# An antibody Fv against a GINS family protein

A single phenylalanine stands out among the charged, polar and small helical residues at this site on a DNA replication complex GINS family protein. The binder is an antibody Fv, with a heavy chain (HC) and a light chain (LC).

Target: MGVIDYKTLREIQQKEVSSPKLSSLEENFYQTTAKFLEDKKCEAFSSNSITKIREYENLQKIIAIIKEKREEKILLMALRNEKINGYLTPEEKVFFENLVKALNDFRNSINQKTETVCESEALKVKVIKDIDAYKGLDGKIYGPFKQDEIVSLPKAEVEWLIKAKLAEMLVIK

Starting Fv: VH: EVQLQESGPSLVKPSQTLSLTCSVTGVSNDPPFSNWIRKFPGNKFEYMGYILLSGSTGYNPSLKSRISFTRDTSKNQFYLKLNSVTTEDTATYYCAIIIKGIWGAGTTVTVSS VL: DVVMTQSPVSLPVSLGDQASISCRSSQSLVSSSGNNYLHWFLQKPGQSPKLLIYKASNRFSGVPDRFSGSGSGTDFTFKISRVEAEDLGVYFCFQSRPGHPTFGGGTKLEIK

Folding the sequences together gives this model.
């Protein structure tokens, strides 16, 4: 089942090229394949055979294609927020998780920057009555606030709290 | 029957690029692995890497950021380029077909200001 | 990197003596096919290295039968049954598997 040879790698290559989905690989695939490739390099290095050199070079190309195709599919999985499936090797799972984290950090950075600009117009108000925690118009949780507490809130929150007589503007002359 | 000969500068200044040529002569098929090896003062050898007939290369990891090999099959020549040399790159440089026991005579390169 | 350790560093001998050189690797040099990718070279002063033994025990073409190699895995031995004046020089072991190739530090064979 875990036998790696030229025929097996060619079959894996064909599956990876012909399908947009990952094929199933053994957990130790990358380790076993690296060992097989190294042995073939040593065979070519130690021989006078052009045939063994060409076999080694073809094997390098096959393995490179397998890696490239799986990388592309894993990148797309990360972009599309697809769930981890049983077709990833342990090395690929780590790669996928790192990609998801990088994407989330980037996306959060862009959203955080936008929200910061909007929140730069926060207004200070004095709370008139105790306010339980609630979900605001922007989807964020506000509160709880106690009577007489001074809080900084987005303009949209301030407007409806004042209208509901739950807060008043902090007036300065 | 097959003969190898290194050629290039004997003196290179630090931070410059060292360029060497290996010329292959004699009656034979092109070698399957064309190798570069260097010997430091004190009789210490270092394998630098190989280039195949296809142009595919493999480099010693310690040199990978600074080294490149190329070849010109019409001239029967292989080339070594080593960037950003220091005095520690002072060595005798050999090209070789190791499995056939064929080595060039070696060319001594000194890196000095 | 695979570290190749040769001993002795210097080997003084009389002509006609047997000489023995040890080479030890930090990792196994045997492949899945059973070959040991350990080779022996001689470099005489002012000359290029000459291949003597390949794959641990095979004499290269034209090498006299007084030269032999043995060993497997991580421990290898090179022997000269009767040292002649033309055998003087520095002997190197060299591994071509695993990883990138590396050389031993050399053993200088010299007359007492």
């Amino acid at each position: 089942m875990g036998v790696i040879d030229y025929k097996t790698l060619r079959e894996i290559q064909q599956k990876e090229v012909s399908s947009p989905k990952l094929s199933s690989l053994e957990e130790n695939f990358y380790q076993t394949t690296a060992k097989f490739l190294e042995d073939k390099k040593c065979e070519a290095f130690s021989s006078n055979s052009i045939t063994k050199i060409r076999e080694y070079e073809n094997l390098q190309k096959i393995i490179a294609i397998i890696k490239e195709k799986r990388e592309e599919k894993i990148l797309l999985m990360a972009l599309r927020n697809e769930k981890i499936n049983g077709y990833l090797t342990p090395e690929e799972k780590v790669f996928f998780e790192n990609l998801v984290k990088a994407l989330n950090d980037f996306r959060n950075s862009i959203n955080q920057k936008t929200e910061t600009v909007c929140e730069s117009e926060a207004l200070k108000v004095k709370v008139i009555k105790d306010i339980d925690a609630y979900k605001g118009l922007d989807g964020k949780i506000y509160g709880p606030f106690k009577q007489d507490e001074i809080v900084s809130l987005p303009k949209a929150e301030v407007e409806w709290l004042i209208k509901a007589k739950l807060a008043e503007m902090l007036v300065i002359k | 029957e097959v003969q190898l000969q290194e050629s290039g500068p004997s003196l290179v200044k630090p931070s410059q690029t060292l360029s060497l040529t290996c010329s292959v002569t004699g009656v034979s098929n092109d070698p399957p692995f064309s190798n570069w090896i260097r010997k430091f003062p004190g009789n210490k050898f270092e394998y630098m890497g190989y280039i195949l007939l296809s142009g595919s290369t493999g480099y010693n990891p310690s040199l990978k950021s600074r080294i490149s090999f190329t070849r010109d099959t019409s001239k029967n020549q292989f080339y070594l380029k080593l960037n950003s040399v220091t005095t520690e790159d002072t060595a005798t440089y050999y090209c070789a077909i190791i499995i056939k026991g064929i080595w060039g005579a070696g060319t001594t390169v000194t890196v000095s200001s | 990197d695979v570290v190749m350790t040769q001993s002795p560093v210097s080997l003084p001998v009389s002509l006609g003596d047997q000489a023995s050189i040890s080479c030890r690797s930090s990792q196994s040099l045997v492949s899945s096919s059973g070959n040991n990718y350990l080779h022996w070279f001689l470099q005489k002063p002012g000359q290029s290295p000459k291949l003597l033994i390949y794959k641990a025990s095979n004499r290269f073409s034209g090498v006299p039968d007084r030269f032999s190699g043995s060993g497997s895995g991580t421990d290898f031995t090179f022997k000269i049954s009767r040292v002649e004046a033309e055998d003087l020089g520095v002997y190197f072991c060299f591994q071509s598997r695993p990883g990138h190739p590396t050389f031993g530090g050399g053993t200088k064979l010299e007359i007492k």

Every structure and outcome here is a computed prediction, untested at the bench. Numbering runs sequentially along each chain, without an antibody scheme. Binder residues carry HC or LC, and the rest belong to the target. Each variant is built on and compared with the template, the best design so far. Our first template, the starting Fv, cannot be placed reliably on the target.

## CDR-H1 and CDR-H2

Q: Would the HC L53W variant be predicted to bind better or worse than the template?

A: Better, and it becomes the template. The Fv now settles into a defined position, yet the new CDR-H2 tryptophan makes no lasting contact with the target. The contacts leave the gain unexplained, though an effect on loop shape is possible.

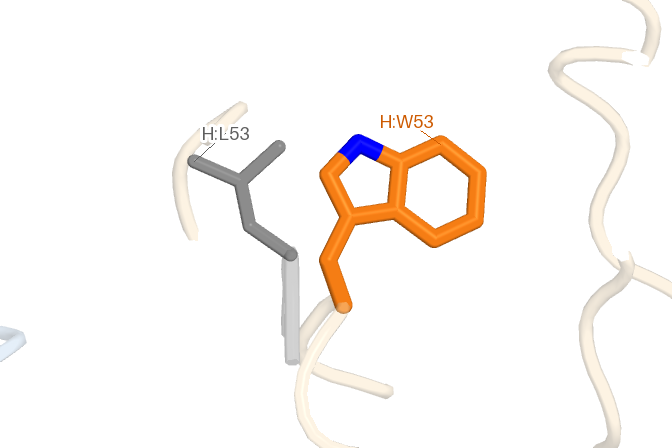
HC L53W, with no target residue near enough to draw; close-ups show old side chains in gray, new ones in orange and target residues in blue. Only one of the repeated predictions is pictured each time, with dashes for its possible hydrogen bonds; the text goes by what most predictions agree on, which may be fewer bonds.

Q: Do HC F33K and LC F94M do anything to predicted binding?

A: Yes, they weaken it greatly. HC F33 in CDR-H1 lies against K41, A44, F45, I53 and Y56, while LC F94 in CDR-L3 also meets F45. With both rings gone, the Fv has no reliable placement. A lysine probably suits this largely nonpolar patch poorly, but either replacement could be responsible.

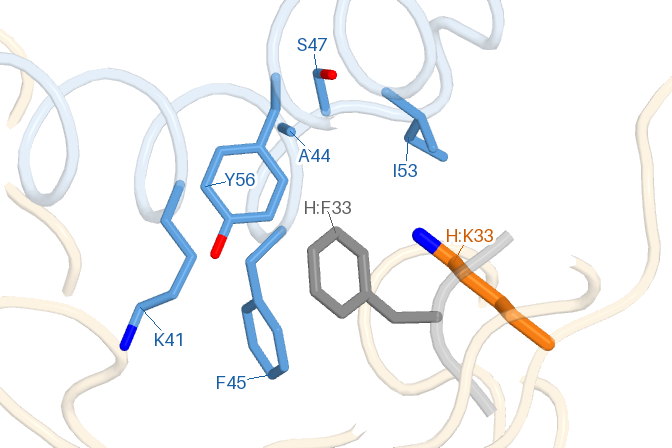
HC F33K, overlaid on the template's pose, with K41, A44, F45, S47, I53 and Y56.

Q: Do HC L52D and HC S54T strengthen the modelled hold on the target?

A: No, it gets much weaker. In the template's CDR-H2, HC L52 rests on I53, Y56 and E57, and HC S54 hydrogen-bonds to E57. The variant's position is uncertain. Threonine keeps a hydroxyl, but aspartate trades a nonpolar surface for negative charge beside a glutamate, a plausible source of trouble.

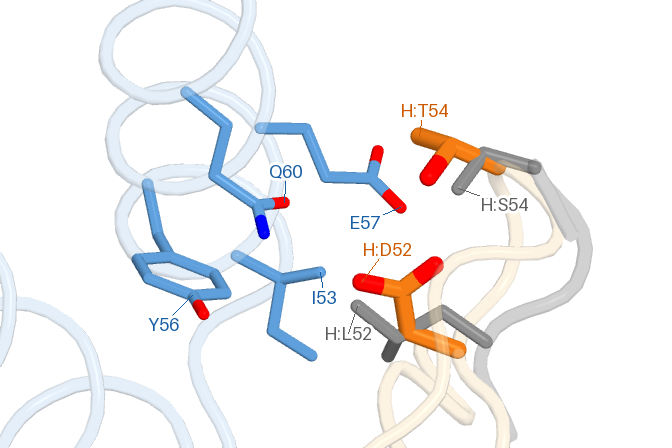
HC L52D and HC S54T, overlaid on the template's pose, with I53, Y56, E57 and Q60.

Q: Is the HC F33W variant predicted to be worse at binding than the template?

A: Yes, far worse. Tryptophan keeps aromatic character at the position facing K41, A44, F45, I53 and Y56, yet no dependable arrangement emerges. The larger ring may need adjustments that this particular template does not allow.

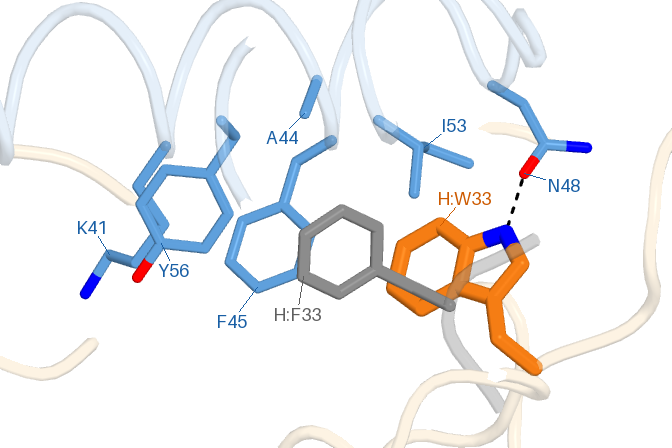
HC F33W with K41, A44, F45, N48, I53 and Y56.

Q: What do HC L52P and HC S54R do to predicted affinity?

A: They reduce it sharply, leaving the Fv without a clear placement. Arginine might in principle pair with E57, but it removes the serine already bonded there. Proline, meanwhile, constrains the backbone and lacks leucine's reach toward I53 and Y56. We cannot separate the two effects.

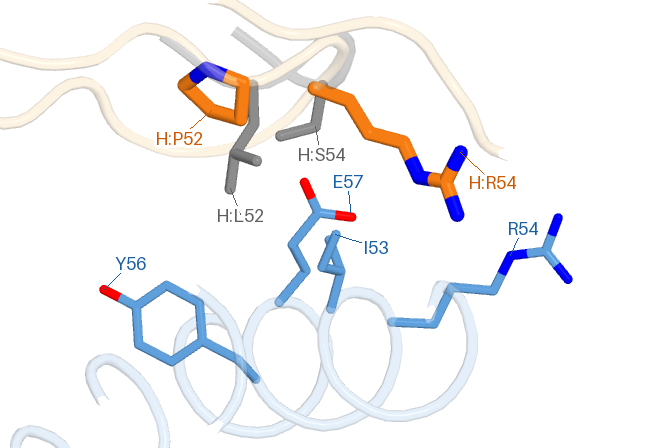
HC L52P and HC S54R, overlaid on the template's pose, with I53, R54, Y56 and E57.

## The Q60 edge and the surface around F45

Q: Would HC S56H and LC Y37H be expected to compromise the hold?

A: Yes, the predicted hold loosens. HC S56 in CDR-H2 hydrogen-bonds to Q60, and LC Y37 in CDR-L1 leans on S46. Histidine can also make hydrogen bonds, but its shape differs from both. The variant cannot be positioned with confidence, so we cannot tell which contact suffers.

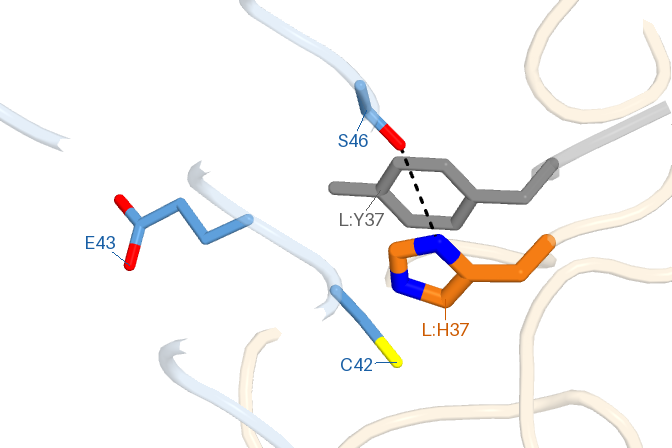
LC Y37H with C42, E43 and S46.

Q: Would the variant with HC F33N and HC I98T bind better or worse in the model?

A: Much worse, with no trustworthy placement. Asparagine removes the ring from the patch around F45, and threonine shortens a CDR-H3 side chain that only grazes F45. Both add polarity where nonpolar contact is probably preferred.

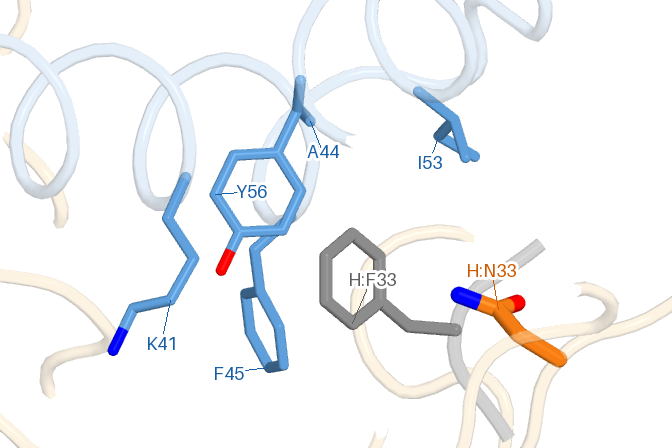
HC F33N, overlaid on the template's pose, with K41, A44, F45, I53 and Y56.

Q: Does LC S96F do anything to computed binding?

A: Yes, it weakens it. This CDR-L3 serine sits against F45 and hydrogen-bonds to S46. Phenylalanine gives up the hydroxyl and needs much more room, and the Fv's position becomes uncertain. Being next to a target ring seems not to guarantee space for another.

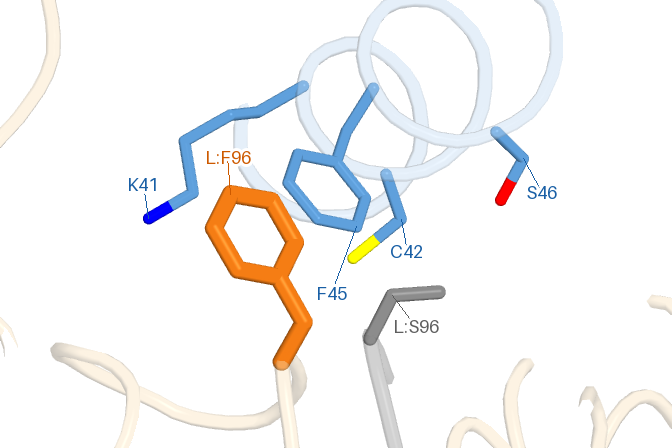
LC S96F with K41, C42, F45 and S46.

## CDR-H1, CDR-H3 and CDR-L3

Q: Do HC F33W and LC P98S together strengthen the predicted hold?

A: Yes, they do, and both enter the template. HC W33 covers the same patch as the phenylalanine and adds a backbone hydrogen bond with N48. LC P98 had no stable contact, whereas the serine brushes E38.

Elsewhere, LC S32 gains a hydrogen bond to D39 and LC Y37 reaches C42. HC Y47 leaves F45, and HC Y50 loses its contact with K41 and its bond to Y56. Since HC F33W alone fared badly, LC P98S makes the difference in this pairing, perhaps by freeing CDR-L3 so that the interface can shift. The serine is not tested alone.

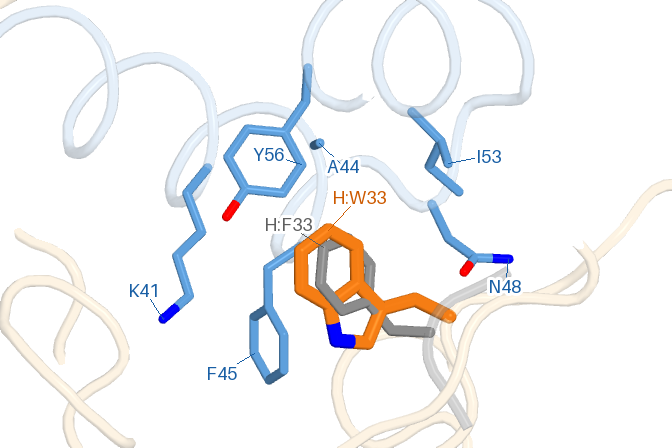
HC F33W with K41, A44, F45, N48, I53 and Y56.

Q: Is the variant with HC S34M and HC I98P worse at binding, as modelled?

A: No, the two designs are comparable, and the template stays. HC position 34 makes no persistent target contact with either side chain. Proline meets F45 as isoleucine did, suggesting that another nonpolar residue can serve here. LC R97 gains a salt bridge to E38, without a net benefit.

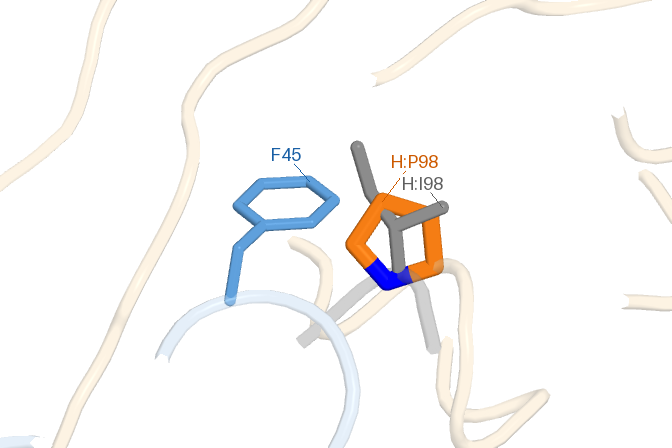
HC I98P with F45.

Q: What do HC I97D and LC G99V do to computed affinity?

A: They lower it a great deal, and the Fv loses its defined position. HC I97 in CDR-H3 lightly touches N48, while LC G99 in CDR-L3 makes a backbone hydrogen bond with E38. Valine may disfavor a backbone shape that glycine permits, or aspartate may bring charge into a sheltered spot.

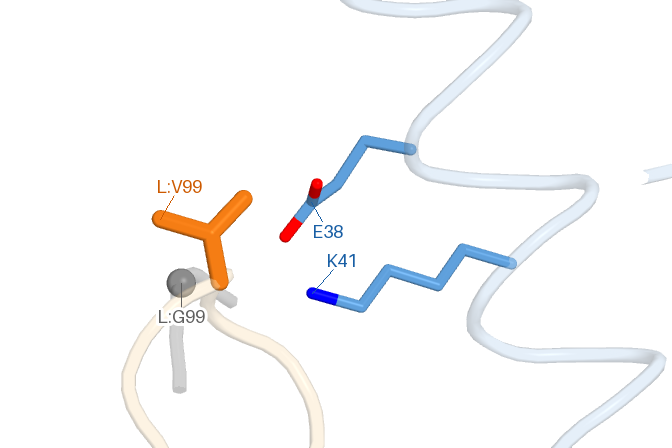
LC G99V, overlaid on the template's pose, with E38 and K41.

Q: Would LC F94Y and LC S96G be expected to compromise the hold?

A: Yes, severely in the prediction. Both original residues lie against F45, and the variant has no convincing placement. One replacement adds a hydroxyl and the other removes a side chain. That such modest changes cost so much suggests a close fit here.

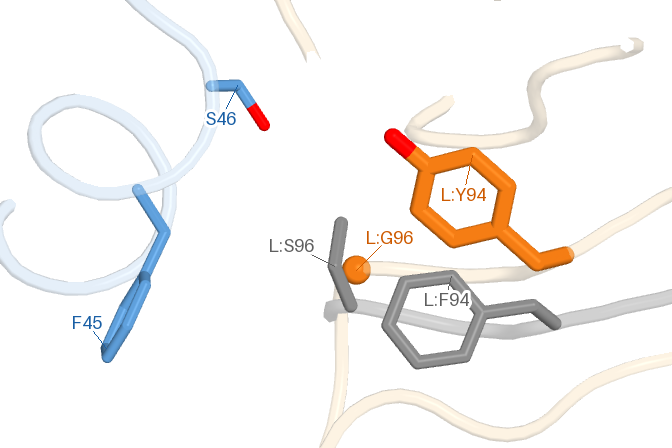
LC S96G and LC F94Y with F45 and S46.

Q: Would the variant with HC P32G and HC S34M be predicted to bind better or worse?

A: Better, and both replacements join the template. HC P32 only skimmed N48, whereas the glycine lightly meets N48, I50 and I53. Neighboring HC P31 gains a backbone hydrogen bond with N48, and HC M34 makes no lasting target contact. A more flexible CDR-H1 may settle closer, although neither replacement is tested alone.

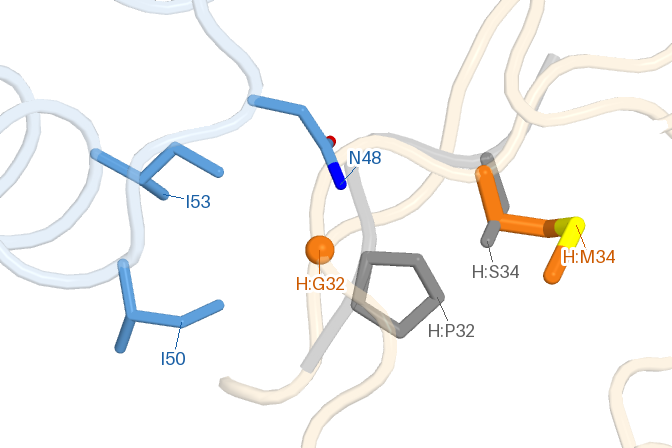
HC P32G and HC S34M with N48, I50 and I53.

## From D39 to I50

Q: Do HC I99D and LC R97H do anything to predicted binding?

A: Yes, they weaken it markedly. HC I99 in CDR-H3 rests on S46, but the aspartate meets N48 instead, and HC I98 loses F45. LC R97 in CDR-L3 forms a salt bridge with D39, despite the like charge of nearby K35. Histidine, shorter and mostly neutral, gives up that bridge and merely grazes E38 and C42.

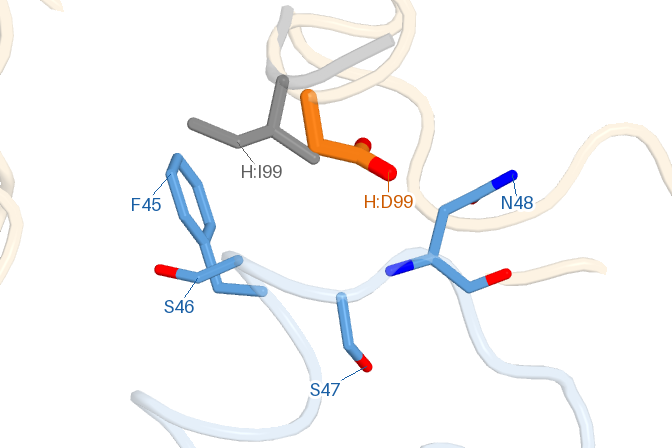
HC I99D with F45, S46, S47 and N48.

Q: Do HC I99Y and LC R97Q strengthen the modelled hold?

A: No, it becomes far weaker. Tyrosine keeps S46, reaches F45 and makes a backbone hydrogen bond with N48, while HC Y47 also meets F45. However, HC P31 loses its bond to N48, HC I98 loses F45, and glutamine only brushes E38 and C42. Both variants at these positions give up the D39 salt bridge, which suggests it matters, but both also remove HC I99.

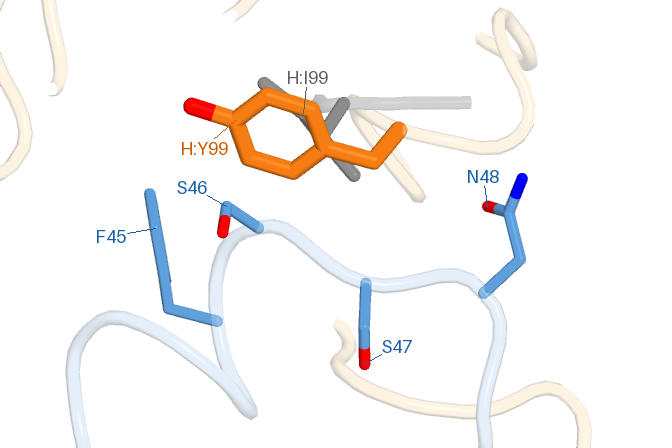
HC I99Y with F45, S46, S47 and N48.

Q: Is the variant with HC D30K and HC N35T predicted to be worse at binding?

A: Yes, worse. In CDR-H1, HC D30 lies against I50, which the lysine hardly reaches. HC N35 has a faint contact with F45 that threonine does not maintain. The loss may reflect a looser fit at either spot.

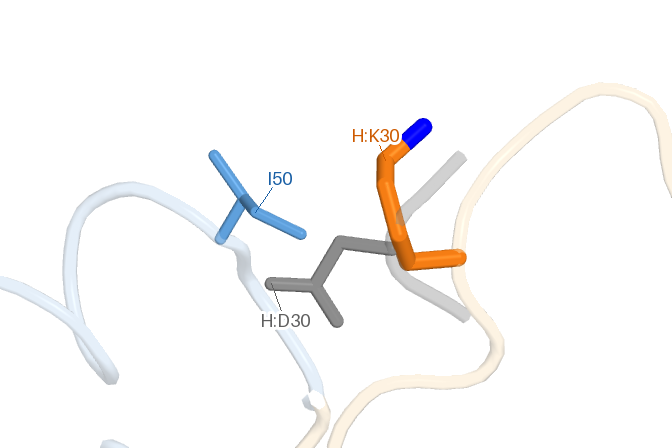
HC D30K with I50.

## The whole interface

The best design carries HC P32G, HC F33W, HC S34M, HC L53W and LC P98S. It is predicted to bind far better than the start, with moderate confidence in the modelled interface.

Final Fv: VH: EVQLQESGPSLVKPSQTLSLTCSVTGVSNDPGWMNWIRKFPGNKFEYMGYILWSGSTGYNPSLKSRISFTRDTSKNQFYLKLNSVTTEDTATYYCAIIIKGIWGAGTTVTVSS VL: DVVMTQSPVSLPVSLGDQASISCRSSQSLVSSSGNNYLHWFLQKPGQSPKLLIYKASNRFSGVPDRFSGSGSGTDFTFKISRVEAEDLGVYFCFQSRSGHPTFGGGTKLEIK

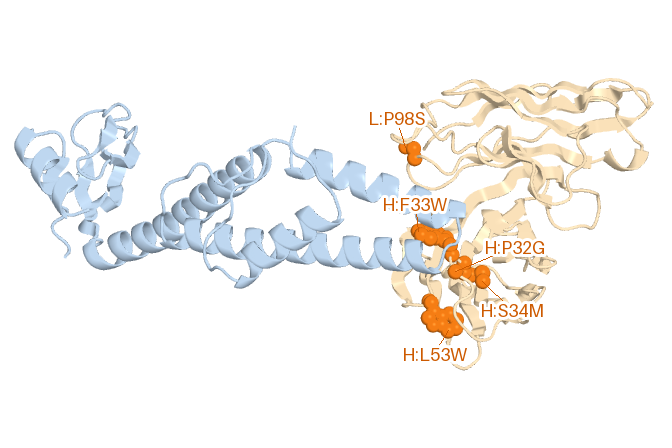
The final complex, with the target in pale blue, the binder in pale orange and side chains that differ from the start as orange spheres.

The predictions favor a close, mostly nonpolar enclosure of F45. An aromatic ring at HC position 33 spans K41, A44, F45, I53 and Y56, with tryptophan favored only in the company of LC S98. HC I98, LC F94 and the small LC S96 complete the enclosure, while HC I99 and LC Y37 cover S46.

Around that center, the favored design has nonpolar HC L52 against I53, HC D30 against I50, and a glycine-containing CDR-H1 with backbone hydrogen bonds to N48. The acidic edges pair with hydroxyls and a positive charge: HC S54 with E57, and LC S32 and LC R97 with D39.

The predictions argue against bulk at LC position 96. Less firmly, because these changes came in pairs, they disfavor polar replacements at HC position 33, aspartate at HC positions 52, 97 or 99, and the loss of LC R97 or LC G99.